The target is a DUF3850 domain-containing protein from unclassified Collinsella, and the sequence may be one domain of it.

Target sequence: MTKSTVATLKIRPSIFDLIRKGIKEYEIRDSSLEGVDIICYLDSETGAFLGSFTVDGVERVGRSADQQTIERSGVNVDTFFELFPPASVGGPDALWVAKLQKPVDINDALGIG

Starting binder, a nanobody: QVQLQESGGGLVQAGGSLRLSCAASGQTSNVNSMGWFRQAPGKEREFVALIRLSSGKTYYADSVQGRFTISRDNAETTVYLQMNSLKPEDTAVYYCAANEDPSGTGLKGTLYWGQGTQVTVSS

The two are predicted to dock like this:
């Protein structure tokens, strides 16, 4: 039996709606998503489950993000740098960019029938 | 629509200084921040500096922190990049960028670009 690595992440419902509609194709975090196969999303305010997606690869990029990384984030440059300030404030010097592939049912994602 | 015009680029020796300017014109009332990106040949356009127009808060790429200073003219929608202690690695076309977010949501909005100004730092 092959086990899937699951990350549980909080997200604003308005941003998750972009993911659900296929408009936002990438998840970006300042902690490693390496090896993650499935992302489960919770409402950042309520903790309610919003949905889950399979991951088709994770790329590590520099913290002083290029234009492509900012565009993939689905937020504007102001919000991007509020969320991911440059490494001068002591955080990791990288970001992880996960390509979101397709929705998956939470029971299937966790292996629960 | 927002138009951006950069000026101030040129040739300078390593250790020298340059000051770039970017004037925004057109419908600028919804521009929330302005900043600078740069692109060296064969590379992606990379972030350099950003200033939020409402608060004056600034962000810098780690590679320029302490050497470059972004500032603005509150009377007009103009931003400046003071570049000190220039290195050959700073050689690039520098692009002004303006972020427009009329809804205030922080979601992807419109990012306007200038035509770019060449900065060349010789050793």
């Amino acid at each position: 039996m092959t086990k899937s690595t699951v990350a549980t992440l909080k997200i604003r419902p308005s941003i998750f709606d972009l993911i659900r509609k296929g408009i936002k194709e990438y998840e970006i975090r300042d902690s490693s998503l390496e090896g993650v196969d499935i992302i489960c999303y919770l409402d950042s305010e309520t903790g309610a489950f919003l949905g889950s997606f399979t991951v088709d690869g994770v790329e590590r990029v520099g913290r002083s993000a290029d234009q492509q990384t900012i565009e993939r984030s689905g937020v504007n440059v102001d919000t991007f740098f509020e969320l991911f300030p440059p490494a001068s404030v002591g955080g990791p010097d990288a970001l992880w960019v996960a390509k979101l592939q397709k929705p998956v049912d939470i029971n299937d994602a966790l292996g629960i029938g | 629509q927002v138009q951006l015009q950069e000026s101030g680029g040129g040739l300078v020796q390593a250790g020298g200084s340059l000051r770039l300017s970017c004037a925004a014109s057109g419908q600028t009332s919804n521009v929330n921040s302005m900043g600078w990106f740069r692109q060296a040949p064969g590379k992606e356009r990379e972030f350099v500096a950003l200033i939020r127009l409402s608060s004056g808060k600034t962000y810098y790429a780690d590679s320029v922190q302490g050497r470059f200073t972004i500032s603005r003219d509150n009377a007009e929608t103009t931003v400046y990049l003071q570049m000190n202690s220039l290195k050959p690695e700073d050689t690039a076309v520098y692009y002004c960028a303006a972020n427009e977010d009329p809804s205030g949501t922080g979601l992807k909005g419109t990012l306007y670009w200038g035509q770019g100004t060449q900065v060349t730092v010789s050793s």

Residues are numbered sequentially along each chain, so nanobody positions do not follow an antibody scheme. The site on the target combines helices and loops. Its helices offer nonpolar Ile15, Leu18, Val77 and Phe81 beside acidic Asp78 and Glu82; its loops include Arg12 and the stretch Gly74, Val75, Asn76.

Every structure and every binding outcome below comes from a computer model, not from a measurement. Each candidate carries one or two swaps made on the template, the best design so far. A candidate predicted to beat the template replaces it; otherwise the template stays.

## Candidate 1: N99Q with E100R

Both swaps sit in CDR3 of the binder. The model settles on no reliable pose for the starting design, so what Asn99 and Glu100 touch cannot be read.

When N99Q and E100R are modeled together, the complex with the target is predicted to be stabilized, and the pair enters the template. Gln99 now packs against target Asn76 and Val77, and its side chain hydrogen-bonds to the backbone of Val77. Arg100 makes no lasting contact. Gln is longer than Asn with the same amide, which may help it reach, but the two swaps are not separated here.

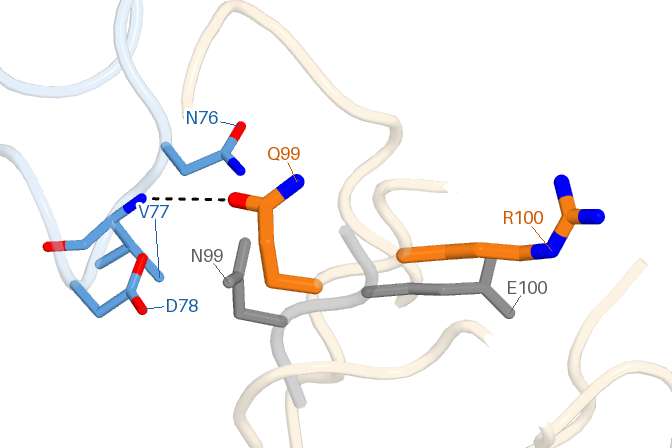
Close-up of N99Q and E100R near target Asn76, Val77 and Asp78, with old side chains in gray, new ones in orange and target residues in blue. Each close-up shows one of several predicted models, with close polar atoms joined by dashes; the discussion ignores those that don't recur across predictions.

## Candidate 2: S33G

Ser33, in CDR1, makes only marginal contact with target Val77 and Asp78. The swap removes its side chain.

Think of S33G as a neutral edit for predicted binding; the template stays. Gly33 touches nothing steadily. Elsewhere, binder Asn32 loses a hydrogen bond to target Asp78 while Gln99 gains one, and Phe47 now packs on Val77. Ser33 probably had little contact to lose.

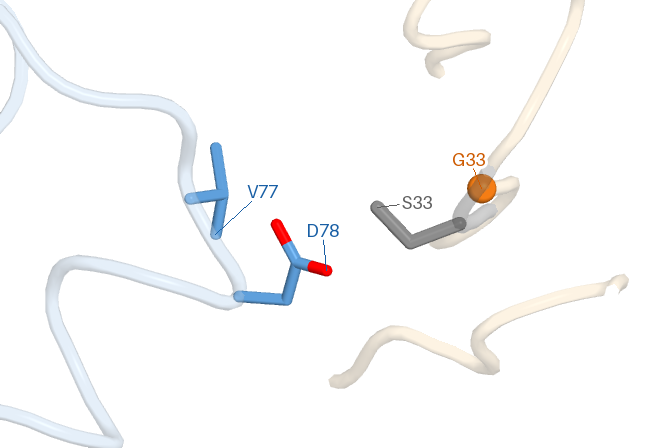
Close-up of S33G near target Val77 and Asp78.

## Candidate 3: G106F with L107F

These are neighbors in CDR3. Gly106 shares a backbone-to-backbone hydrogen bond with target Asn76, and Leu107 packs on target Ile15 and Val75.

The target is predicted to associate less readily with the G106F, L107F variant than with the template, which is kept. Phe106 retains the backbone bond, while Phe107 packs on Leu18 instead of Ile15 and Val75. Two bulky rings may be hard to fit here, though the pair does not show which one costs more.

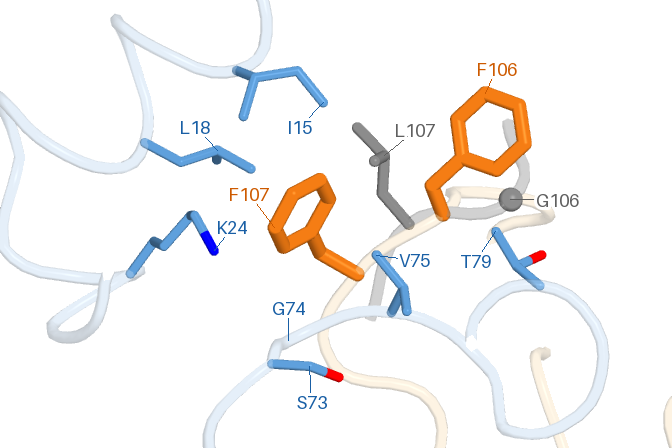
Close-up of G106F and L107F near target Ile15, Leu18, Lys24, Ser73, Gly74, Val75 and Thr79.

## Candidate 4: Y59D with G109A

Tyr59, in CDR2, packs on target Phe81 and Glu82 and hydrogen-bonds to Glu82. Gly109, in CDR3, uses its backbone to hydrogen-bond to target Asn76.

Entry for Y59D with G109A, binder against the target: a large predicted regression from the template, which stays. No trustworthy pose remains, so neither new residue's contacts can be described. Asp59 would bring negative charge toward acidic Glu82 and give up an aromatic ring, a plausible cause, but G109A may contribute too.

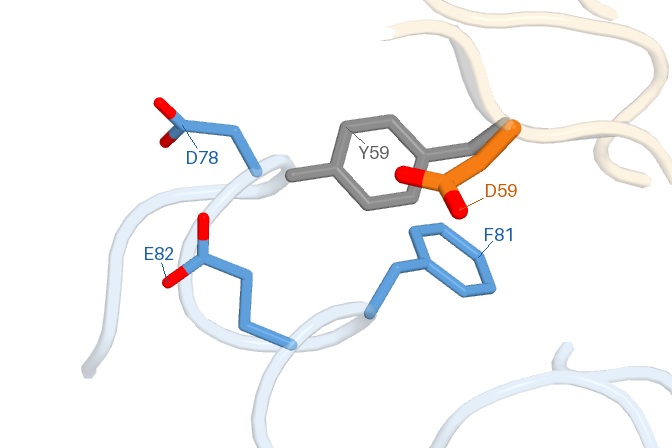
Close-up of Y59D, laid onto the earlier design's pose, near target Asp78, Phe81 and Glu82.

## Candidate 5: Y59W

The same CDR2 position now takes a different aromatic. The template still has Tyr59, packed on target Phe81 and Glu82 with a hydrogen bond to Glu82.

The likely effect of Y59W is that binding gets stronger, according to the model, and Trp59 joins the template. It packs on target Asp78 and Phe81, and its side chain hydrogen-bonds to the backbone of Phe81. The larger aromatic surface probably suits this patch, even without the bond to Glu82.

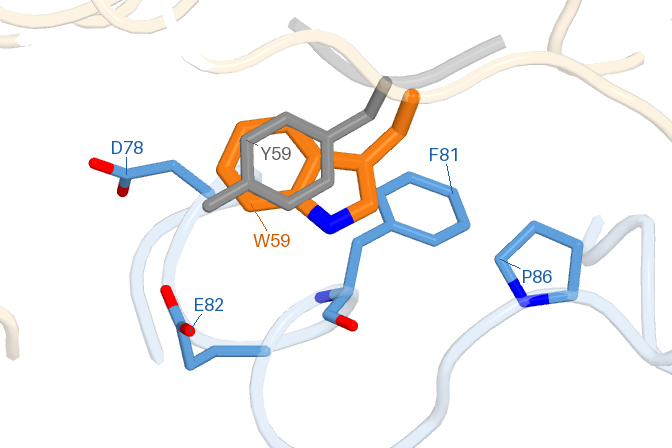
Close-up of Y59W near target Asp78, Phe81, Glu82 and Pro86.

## Candidate 6: L50V

Leu50, in CDR2, packs on target Val77 and Asp78. The swap keeps a nonpolar side chain but shortens it.

When L50V is modeled, the complex is predicted to be stabilized, so Val50 is carried forward. Val50 packs on Val77 alone. Around it, binder Phe37 moves from target Ile70 to Gln67 and Val77, the backbone of Lys108 gains a hydrogen bond to Asn76, and Arg45 loses a backbone bond with Gln67. A smaller nonpolar residue may simply fit better against Val77.

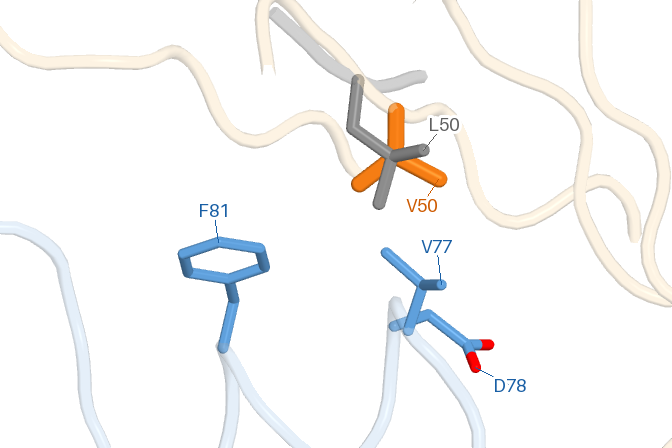
Close-up of L50V near target Val77, Asp78 and Phe81.

## Candidate 7: T105D

Thr105, in CDR3, only grazes target Arg12. The swap puts a negative charge near that positive one.

Think of T105D as a neutral edit for predicted binding; the template is unchanged. Asp105 makes the same slight contact with Arg12. Opposite charges attract, but so glancing a contact suggests the attraction is little used.

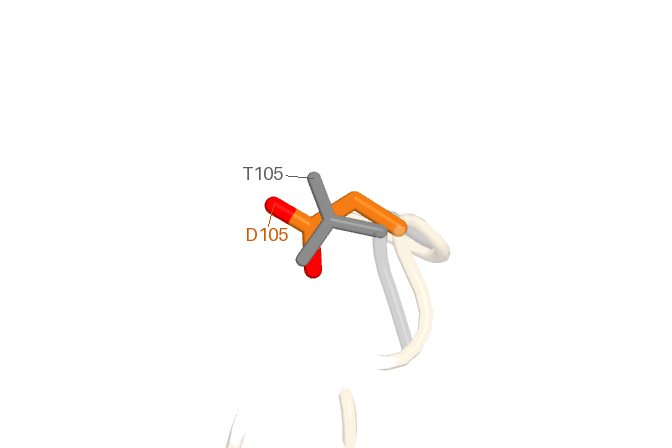
Close-up of T105D, with no target residue close enough to be drawn.

## Candidate 8: T105D with L111F

T105D returns, now accompanied by a second CDR3 swap. Thr105 still grazes target Arg12, and Leu111 has no steady contact with the target.

The target is predicted to associate more readily with the T105D, L111F variant than with the template, and both swaps are kept. Phe111 packs on target Val77, and the backbone of Asp105 hydrogen-bonds to Arg12. Binder Phe47 also gains a backbone hydrogen bond to Gln67, while Asp101 loses one to Asn76. Since T105D alone is neutral on this same template, the gain probably depends on the nonpolar ring of Phe111, though L111F is never tested alone.

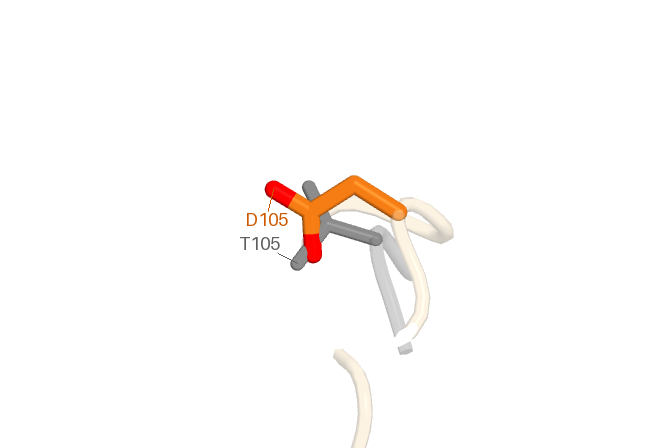
Close-up of T105D, with no target residue close enough to be drawn.

## Candidate 9: D101E with L107I

Both positions are in CDR3. Asp101 lies at the edge of contact with target Asn76; Leu107 packs on target Ile15 and Leu18.

Entry for D101E with L107I, binder against the target: no predicted change from the template, which stays. Glu101 remains at the edge of Asn76, and Ile107 packs on Ile23 instead. Backbone hydrogen bonds from binder Asp105, Gly106 and Lys108 disappear, while Arg100 gains one to Asn76. The swaps preserve charge and nonpolar character, but the contacts do not explain why these losses cost nothing.

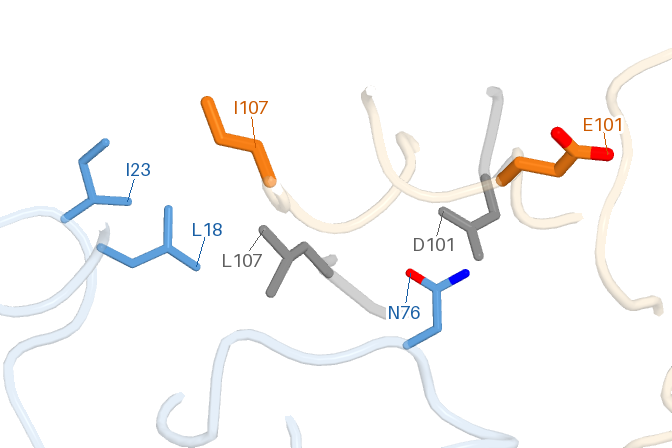
Close-up of D101E and L107I, with the old binder laid onto the new pose, near target Leu18, Ile23 and Asn76.

## Candidate 10: G106P with G109Y

Two CDR3 glycines are replaced. Gly106 shares a backbone-to-backbone hydrogen bond with target Asn76, and the backbone of Gly109 bonds to Asn76 as well.

The likely effect of G106P with G109Y is that binding gets much weaker, by the model's reckoning; the template stays. Pro106 packs on target Leu18 and Ile23, and Tyr109 on Leu18, Gly74 and Val75. Both glycine bonds to Asn76 are gone, as is the Asp105 backbone bond to Arg12. The extra nonpolar contact apparently does not repay the lost polar ones.

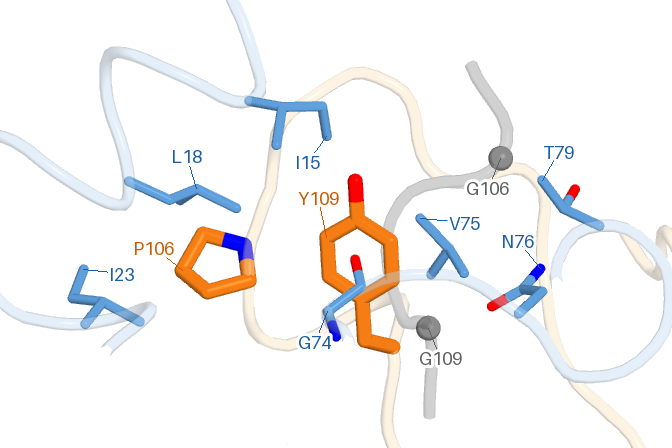
Close-up of G106P and G109Y near target Ile15, Leu18, Ile23, Gly74, Val75, Asn76 and Thr79.

## Candidate 11: R52F with D101Y

Arg52, in CDR2, packs on target Asp78 and forms salt bridges with Asp78 and Glu82. Asp101, in CDR3, just reaches target Asn76.

When R52F and D101Y are modeled, the complex is predicted to be strongly destabilized, and the template is retained. The pose is no longer reliable, so new contacts cannot be read. Phe52 cannot answer two acidic residues with a positive charge, which is the likelier cause given Asp101's slight role, but the swaps are not separated.

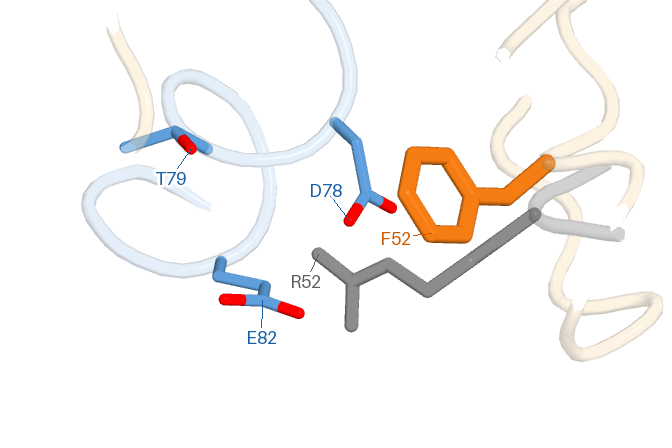
Close-up of R52F near target Asp78, Thr79 and Glu82.

## Candidate 12: W59Y with L107Y

Trp59, in CDR2, packs on target Asp78, Phe81 and Glu82. Leu107, in CDR3, packs on target Ile15 and Leu18.

Think of W59Y with L107Y as a downgrade to predicted binding; the template holds. Tyr59 keeps Phe81 and Glu82 but loses Asp78. Tyr107 keeps Leu18, leaves Ile15, and adds Lys24, Gly74 and Val75. A smaller ring at 59 and a more polar side chain at 107 could each contribute.

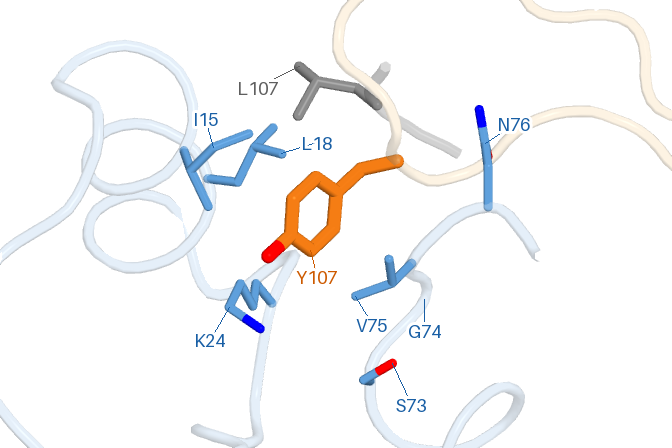
Close-up of L107Y near target Ile15, Leu18, Lys24, Ser73, Gly74, Val75 and Asn76.

## Candidate 13: V50E with D105E

Val50, in CDR2, packs on target Val77. Asp105, in CDR3, hydrogen-bonds to target Arg12 through its backbone.

The target is predicted to associate far less readily with the V50E, D105E variant than with the template, which stays. No dependable pose is left to interpret. Glu50 would put a charge where a nonpolar side chain met Val77, whereas D105E preserves charge, so suspicion falls on V50E without proof.

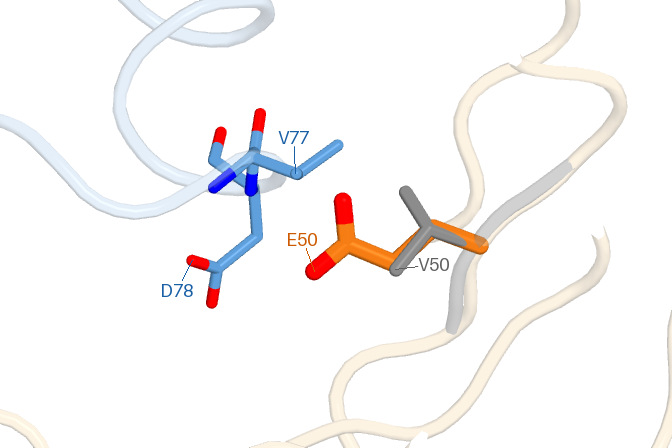
Close-up of V50E, laid onto the earlier design's pose, near target Val77 and Asp78.

## Candidate 14: R100K

Arg100, in CDR3, has only a slight contact with target Asn76. The swap exchanges one positive side chain for another.

Entry for R100K, binder against the target: no predicted change from the template, which is kept. Lys100 touches Asn76 just as lightly, though binder Leu107 stops packing on Leu18. Preserved charge and a minor contact fit the flat result.

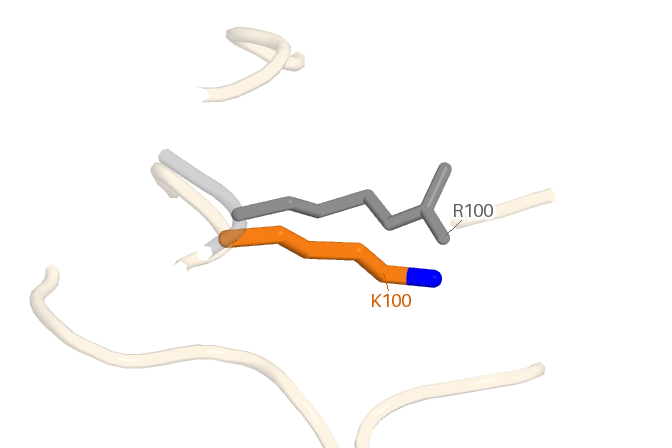
Close-up of R100K, with no target residue close enough to be drawn.

## Candidate 15: G106L

Gly106 is swapped alone this time. In the template it shares its backbone-to-backbone hydrogen bond with target Asn76.

The likely effect of G106L is that binding gets much weaker, the model suggests, so Gly106 stays. Leu106 retains the bond to Asn76, but the backbone bonds from binder Phe47 to Gln67 and from Asp105 to Arg12 are lost. Added bulk where glycine has no side chain probably disturbs the surrounding fit.

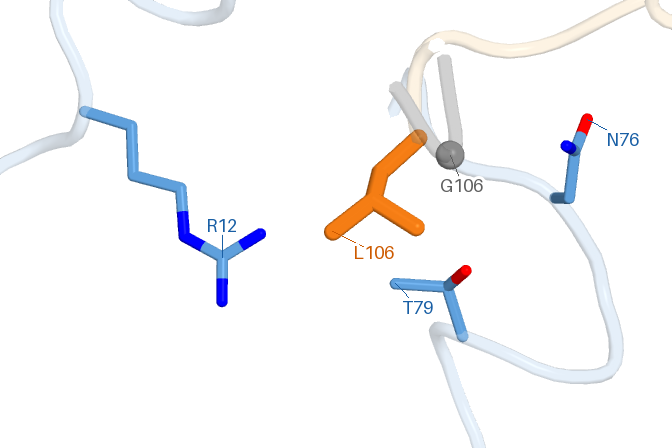
Close-up of G106L near target Arg12, Asn76 and Thr79.

## Candidate 16: W59Y

Trp59 is also swapped alone, from the same template contacts: target Asp78, Phe81 and Glu82.

When W59Y is modeled, the complex is predicted to be destabilized, and Trp59 remains. Tyr59 packs on the same three residues, and the backbone of Leu107 even gains a hydrogen bond to Asn76. The contact list therefore does not explain the loss; Tyr's smaller aromatic surface may.

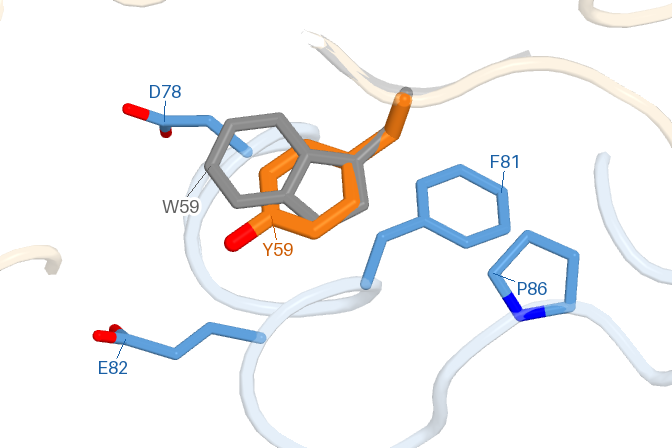
Close-up of W59Y near target Asp78, Phe81, Glu82 and Pro86.

## The final design

The overall best is the template from Candidate 8, carrying N99Q, E100R, Y59W, L50V, T105D and L111F. It is predicted to bind far better than the start, through an interface modeled with moderate confidence.

Final binder sequence: QVQLQESGGGLVQAGGSLRLSCAASGQTSNVNSMGWFRQAPGKEREFVAVIRLSSGKTWYADSVQGRFTISRDNAETTVYLQMNSLKPEDTAVYYCAAQRDPSGDGLKGTFYWGQGTQVTVSS

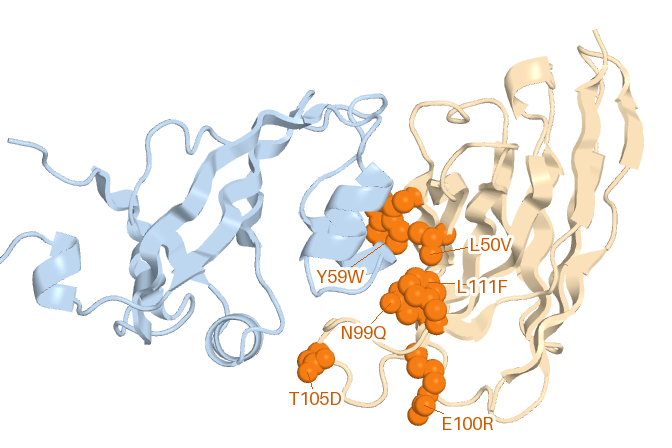
The whole final complex, with the target in pale blue, the binder in pale orange and the side chains that differ from the start as orange spheres.

## What this target wants from a binder

The predictions favor a large aromatic at binder position 59, against target Asp78, Phe81 and Glu82: Trp beats Tyr in both directions. Position 52 appears to need a positive side chain for Asp78 and Glu82, though its only replacement came with another swap. Position 50 favors a compact nonpolar residue against Val77, and Phe111 probably adds to that contact.

In CDR3, keep Gly106: Leu alone is costly, and Phe and Pro both appear in losing pairs. Gly109 also looks worth keeping, with less certainty. At 107, Leu is a sound choice and Ile is tolerated alongside D101E, while Phe and Tyr appear only in weaker pairs. Gln99 reaches Asn76 and Val77, but its benefit is not separated from that of Arg100, where Lys serves equally well. Positions 33 and 105 tolerate the single swaps tried.

Avoid acidic side chains facing Val77, Asp78 and Glu82, and avoid bulk at Gly106. More contacts alone do not guarantee a better prediction.